The binder covered a patch of the probable endolytic peptidoglycan transglycosylase RlpA from Cytophagales, where strands carrying nonpolar side chains were bordered by charged loops and helices. The binder itself was a 70-residue, three-helix miniprotein. All structures and binding effects here were computed rather than measured, and may be mistaken.

Target: MSYSAFFAGLTALLALSSPSGSESAPDDSFVGEASYYSARFEGKKTAFGEIFCNKHFTAAHRTFAYNTLLEVINLKNGKSVVVRVNDRGPWTKRRMIDISQAAARKLGLMSAGTGSVKVRVVGEDGTLFEKEKNALSAVFHAGMN

Starting binder: QNSSIYTIILLISQDEDFPSMEDKDIDESIEYFKKVNIGGKKLSPEEVKIAKKYLRKARDEQKKQKKKKQ

Predicted starting complex, target first:
């Protein structure tokens, strides 16, 4: 088995985790405004007691549980990223989610400062749901033949 | 296998700077996840070994692909 194919497939899996689907998935996605943390938050404690670090792929949300995994999709450019909830907020009604700068850079959000995103829960308690792993695994094997 | 490994590999390897990471940077990223105890569960020594091996090979492969594109 070629591990090169595995790693190339892992990169492609992020691009494929946003299926343009007629899949009969329930309407468990959420649309709203995203922004990213300023550098002044570096090293400060999050609401869940972690030390915030902009280089990690993390998010703040008002109600999702600690260690929820979210796929965040930038609706203007179609880019996506997976983030882990490790903080509370934002506390303004206008914004749904704040993300780390690493996540915002991957998402193509840095220059605009804010943007419309779609958020989908893809895991809980730090663990991807089995259907997300199965879908990614199936695409990996099929795509690397 | 262990779904925490999939999560850690995904979260580390999606970084745009990942192909430029040195071995020490990969190791520090894994240590971060050991400290935050994702899922209330400690990574086993075998899981750490597996994650290191996959991430280093992925980094090297992506670095090679980047050079070939030039």
């Amino acid at each position: 088995m070629s591990y090169s194919a595995f790693f190339a497939g892992l990169t492609a899996l992020l691009a494929l985790s946003s299926p343009s689907g007629s899949e009969s998935a329930p309407d468990d996605s959420f649309v709203g405004e995203a922004s990213y943390y300023s550098a002044r938050f570096e090293g400060k404690k999050t609401a869940f007691g972690e030390i915030f670090c902009n280089k990690h792929f993390t998010a703040a949300h008002r109600t999702f549980a600690y260690n929820t995994l979210l796929e965040v999709i930038n609706l203007k450019n179609g880019k996506s990223v997976v983030v882990r909830v490790n903080d509370r907020g934002p506390w303004t009604k206008r914004r749904m989610i704040d993300i780390s700068q690493a996540a915002a850079r991957k998402l193509g959000l840095m220059s605009a400062g804010t943007g419309s995103v779609k958020v989908r829960v893809v895991g809980e308690d730090g663990t991807l749901f089995e259907k997300e792993k199965n879908a990614l695994s199936a695409v990996f094997h099929a795509g690397m033949n | 296998q262990n779904s925490s490994i999939y999560t850690i590999i995904l979260l580390i390897s999606q970084d745009e700077d990942f192909p430029s990471m040195e071995d020490k940077d990969i190791d520090e990223s894994i240590e971060y996840f050991k400290k935050v105890n994702i899922g209330g569960k400690k990574l086993s020594p075998e899981e750490v070994k597996i994650a290191k091996k996959y991430l280093r090979k992925a980094r090297d492969e992506q670095k090679k692909q980047k050079k070939k594109k030039q």

Each step changed the binder and was compared with the baseline, the best design up to that point.

## Step 1: E16->K

Loop residue E16 lay against target R105 and K106, forming a salt bridge with R105. The lysine version came out ahead in the prediction and became the baseline. K16 only grazed those residues, but the pose shifted and binder Y6 reached target S137. The shift may have mattered more than the charge.

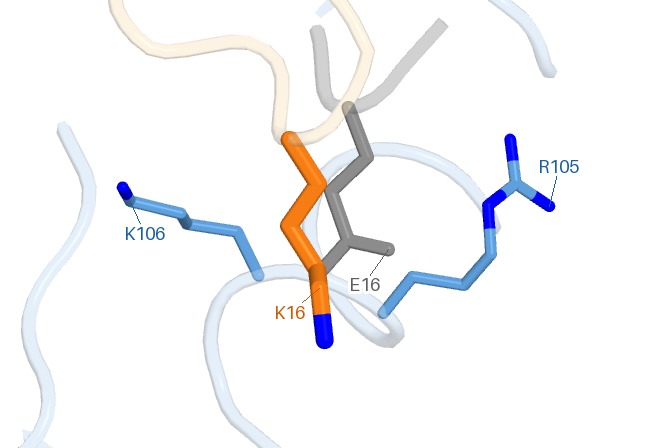
E16->K beside target R105 and K106, with the old side chain gray, the new one orange and target residues blue. Throughout, dashed lines are the polar contacts of just the one model drawn; the text goes by what most predictions agree on, which may be fewer bonds.

## Step 2: Y6->L, Q14->N, E61->D

In helix 1, Y6 touched target K133 and S137, while Q14 rested on target F57, V81 and V82 and hydrogen-bonded to the V82 backbone. E61, in helix 3, brushed target G143. This variant fell far behind in the prediction. It could not be placed reliably, and none of the shortened side chains could be blamed individually.

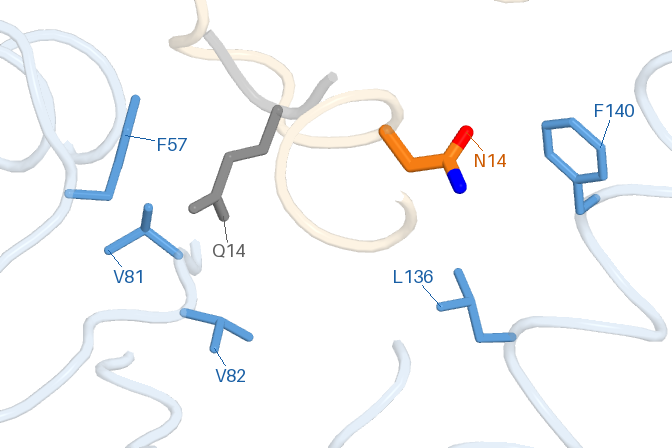
Q14->N, overlaid on the earlier pose, near target F57, V81 and V82.

## Step 3: K53->E

K53, in helix 3, had no lasting contact with the target. Reversing its charge left the prediction about level, so the baseline stayed. E53 found no partner either, which probably explained the indifference.

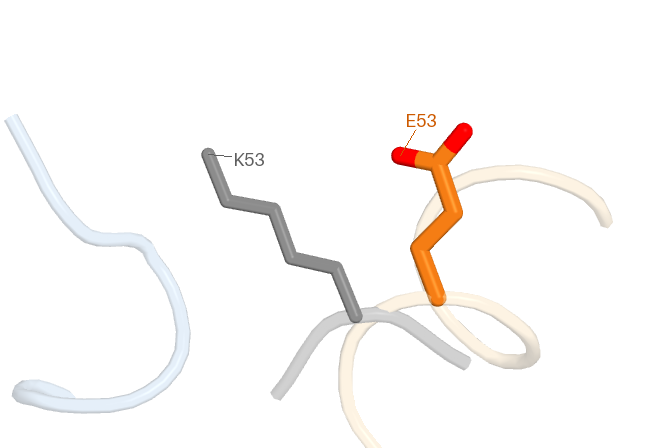
K53->E, with no target residue near enough to show.

## Step 4: G39->E

Loop residue G39 shared a backbone-to-backbone hydrogen bond with target D125. Glutamate came out behind in the prediction. It kept that bond and added one to target T127, but binder Q14 lost its packing against target V82, and binder I38 lost target R84. Replacing flexible glycine may have disturbed the fit.

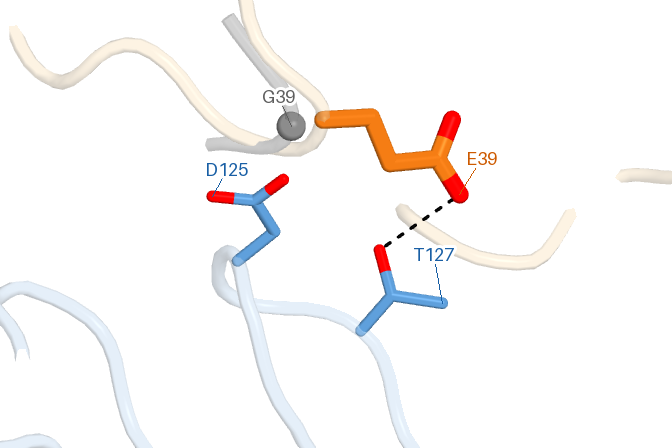
G39->E beside target D125 and T127.

## Step 5: Q14->D

This time Q14, the helix 1 residue bonded to the target's V82 backbone, changed alone. The prediction put the variant far behind. No dependable pose emerged. Aspartate is shorter, charged and unable to donate a hydrogen bond, probably a poor match for this largely nonpolar spot.

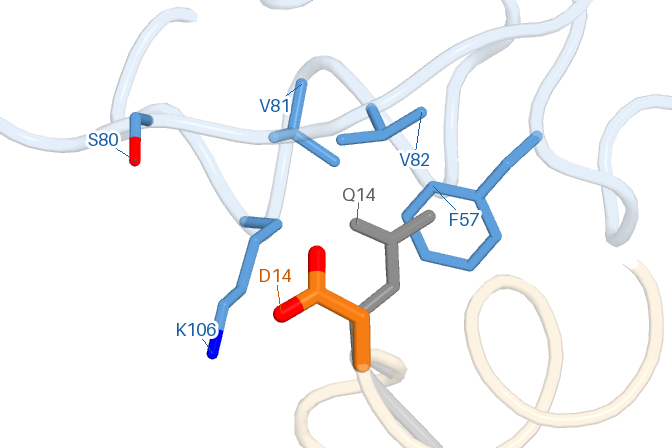
Q14->D, overlaid on the earlier pose, near target F57, V81 and V82.

## Step 6: L11->M, D15->E, K16->E, Y32->Q

L11, in helix 1, touched target V82, while loop residues D15 and K16 met target F57 and grazed target R105 and K106, respectively. Y32, in helix 2, leaned on target H56 and hydrogen-bonded to target R84. Together the changes came out far behind in the prediction.

M11 spread onto target F57 and V83, E15 kept F57, and E16 brushed K106. However, Q32 lost the R84 bond and scarcely reached H56, and binder T7 lost both target L69 and its bond to the target's G126 backbone. Those losses plausibly outweighed the added packing.

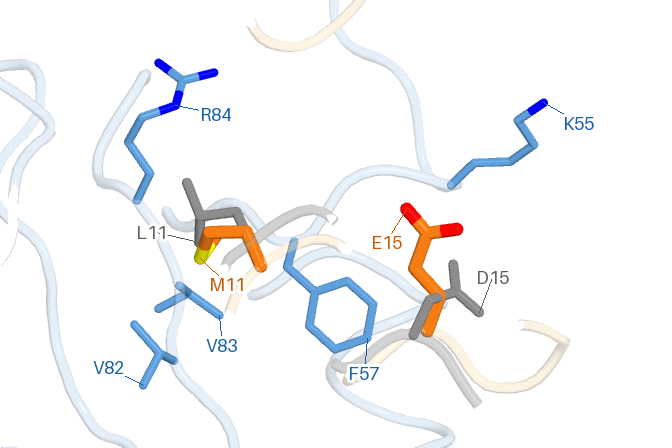
L11->M and D15->E near target F57, V82 and V83.

## Step 7: Y6->W

Y6 lay against the target helix bearing K133 and S137. Tryptophan drew roughly even in the prediction and was not kept. Its larger ring also reached target L136 and F140, but binder Q14 lost its packing on target V82, perhaps cancelling the benefit.

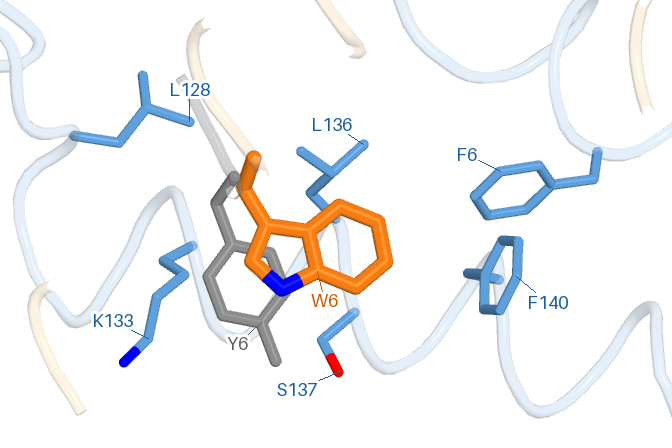
Y6->W among target K133, L136, S137 and F140.

## Step 8: Q14->M

Methionine replaced the glutamine that sat on target F57, V81 and V82. The design landed far behind in the prediction. Its placement was unreliable. Methionine has similar reach but no amide, so this result and the aspartate one suggested that the hydrogen bond to the V82 backbone was important.

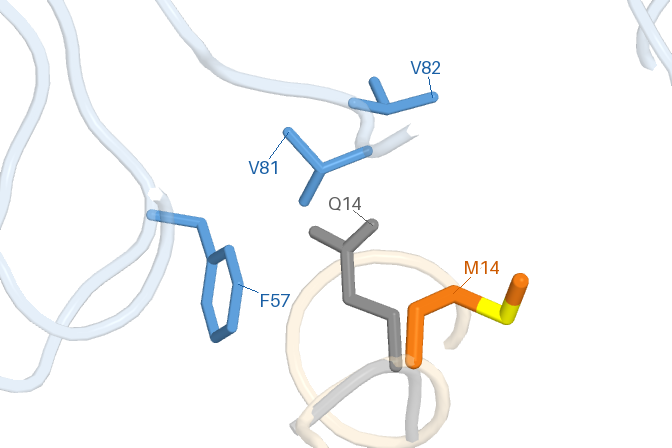
Q14->M, overlaid on the earlier pose, near target F57, V81 and V82.

## Step 9: S3->P, Y6->L, Q65->E

S3, just before helix 1, touched target T127, and Y6 touched target K133 and S137. Q65, in helix 3, had no regular partner. In the prediction, this combination trailed far behind. The model found no trustworthy pose. Both variants carrying L6 had now fared this way, hinting that an aromatic ring mattered, though leucine was never tested alone.

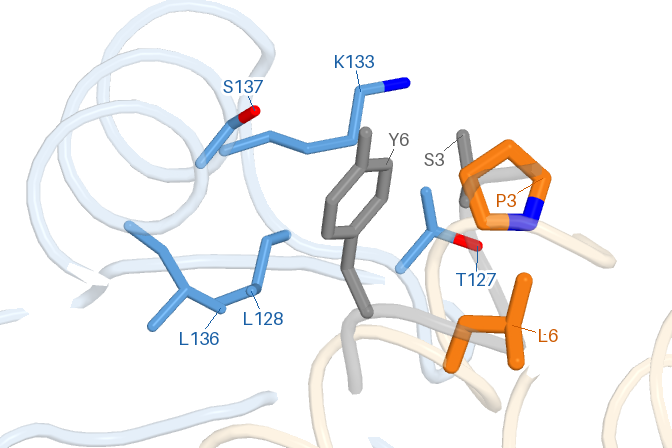
Y6->L and S3->P, overlaid on the earlier pose, near target T127, K133 and S137.

## Step 10: T7->I, L10->R, Y32->F

In helix 1, T7 touched target L69 and bonded to the target's G126 backbone, while L10 nestled against target V82 and L128. Y32 met target H56 and R84. The result was far behind in the prediction. The pose became uncertain. Removing hydrogen-bonding hydroxyls and putting a charge among nonpolar residues could each have contributed.

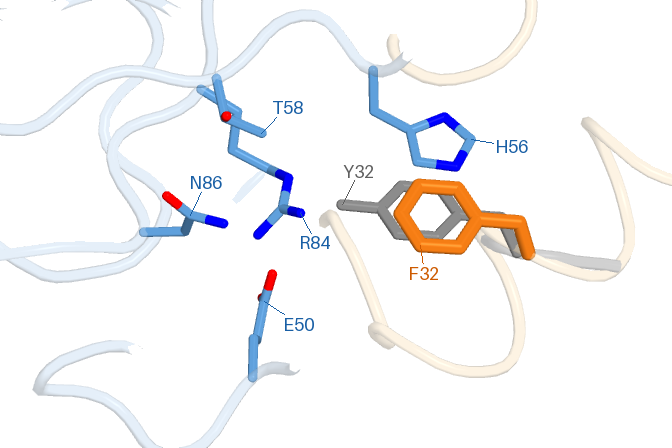
Y32->F, overlaid on the earlier pose, near target E50, H56 and R84.

## Step 11: D15->S, S29->H, I38->L, A58->L

In the loops, D15 touched target F57, and I38 touched target R84 and G126. S29 in helix 2 and A58 in helix 3 made no consistent contact. This set came out ahead in the prediction and formed the new baseline.

S15 kept F57, L38 kept G126, and L58 still had no partner. H29 now lay against target K55, which also gained a salt bridge from binder E28. Engaging K55 may have helped, although no change was isolated.

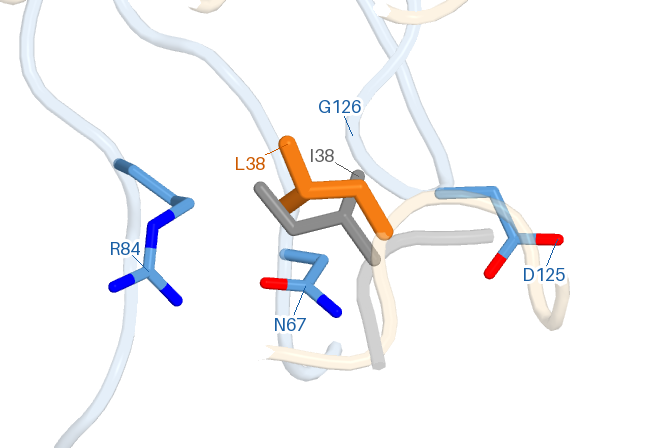
I38->L near target R84 and G126.

## Step 12: P19->E, E28->M, N37->V, Y54->F

Loop residue P19 had no steady partner, and E28 held the salt bridge to target K55. N37, in a loop, brushed target N67, and Y54, in helix 3, touched target G143. The prediction placed this variant far behind.

The pose moved, with V37 meeting target R84 and F54 meeting target Y3, F6 and F140. E19 and M28 had no partners, and binder H29 also left K55. Losing that lysine may have cost more than the new packing supplied.

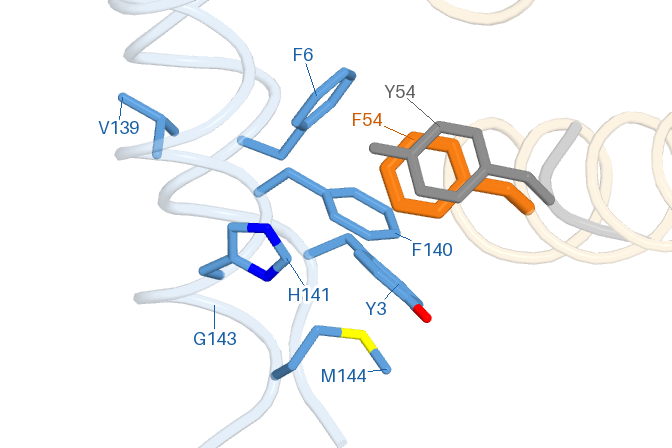
Y54->F near target Y3, F6, F140 and G143.

## Step 13: K16->E

K16 now rested against target R105 and K106. Restoring glutamate came out neither ahead nor behind in the prediction, so lysine stayed. E16 touched K106 without regaining its salt bridge to R105. Charge here appeared to count for little, and the earlier gain may have depended on its context.

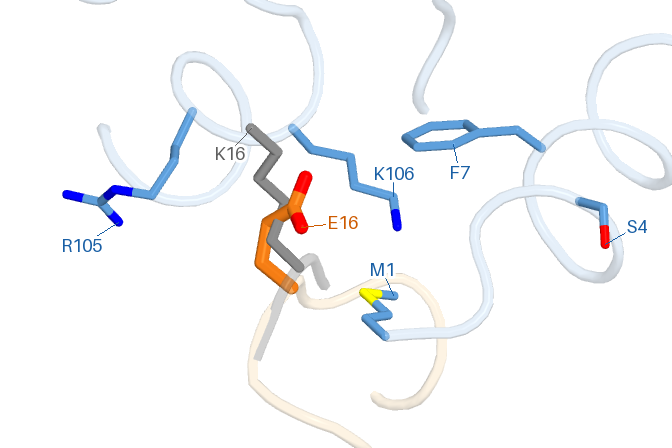
K16->E beside target R105 and K106.

## Step 14: I9->W, S13->F, Y32->H

In helix 1, I9 touched target F140 and S13 had no stable contact. Y32 leaned on target H56 and hydrogen-bonded to target E50 and R84. The trio finished far behind in the prediction. F13 reached target L10, but W9 only skimmed F140, and H32 kept H56 while losing both bonds. Histidine was probably too short, though the added bulk in helix 1 could also have hurt.

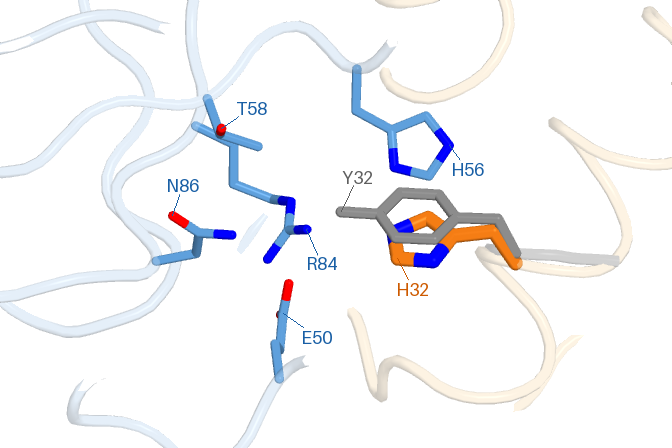
Y32->H near target E50, H56 and R84.

## Step 15: F18->M, V36->L, K57->E

V36, in helix 2, touched target R84, while F18 in a loop and K57 in helix 3 lacked steady partners. These changes pulled ahead in the prediction and were carried forward. L36 lay against target E50, E57 brushed target M144, and M18 had no partner. Binder L11 gained target V83, and binder L58 and E61 gained target Y3. The gain may have come from these scattered adjustments.

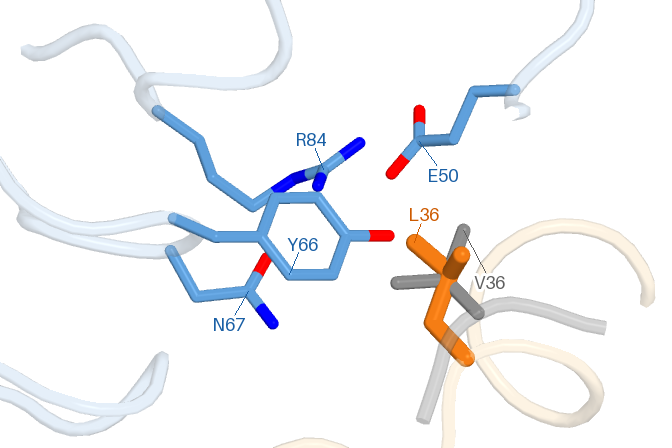
V36->L near target E50 and R84.

## Step 16: S4->A

S4, in helix 1, made glancing contact with target G126 and T127. Alanine ran about level in the prediction and was not adopted. It grazed the same residues, suggesting that the hydroxyl added little.

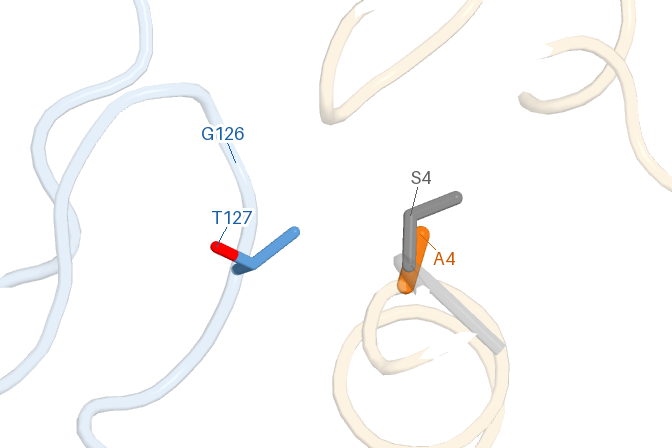
S4->A beside target G126 and T127.

## What the predictions favor

The best design came from step 15 and was far ahead of the start in the prediction, with a confidently modelled interface. It carried D15->S, E16->K, F18->M, S29->H, V36->L, I38->L, K57->E and A58->L.

Final binder: QNSSIYTIILLISQSKDMPSMEDKDIDEHIEYFKKLNLGGKKLSPEEVKIAKKYLRELRDEQKKQKKKKQ

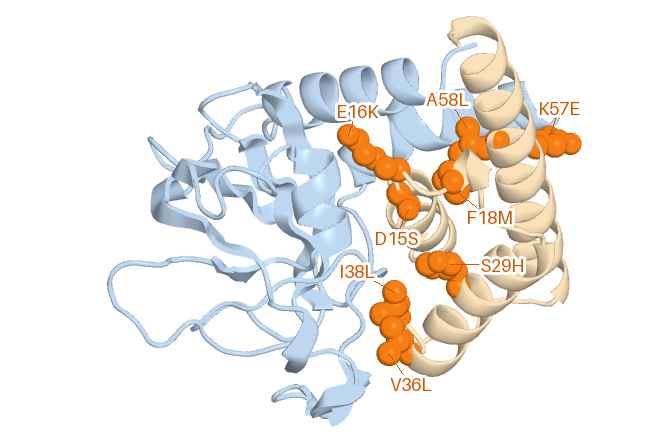
The final complex, with the target pale blue, the binder pale orange and the changed side chains as orange spheres.

The predictions most clearly favored glutamine at binder position 14, bonded to the target's V82 backbone. Around it, they favored nonpolar binder L10 and L11 against V82, binder T7 bonded to the target's G126 backbone, and tyrosine or tryptophan at position 6 against the target's K133 to F140 stretch. Binder Y32, bridging target E50 and R84, and binder E28 and H29 at target K55 also looked valuable. Apart from Q14 and the tryptophan swap, this evidence came from combined changes.

The predictions argued against aspartate or methionine at binder position 14 and glutamate in place of binder G39, while positions 4 and 53 tolerated the changes tried. Above all, they discouraged trading established hydrogen bonds and salt bridges for extra packing.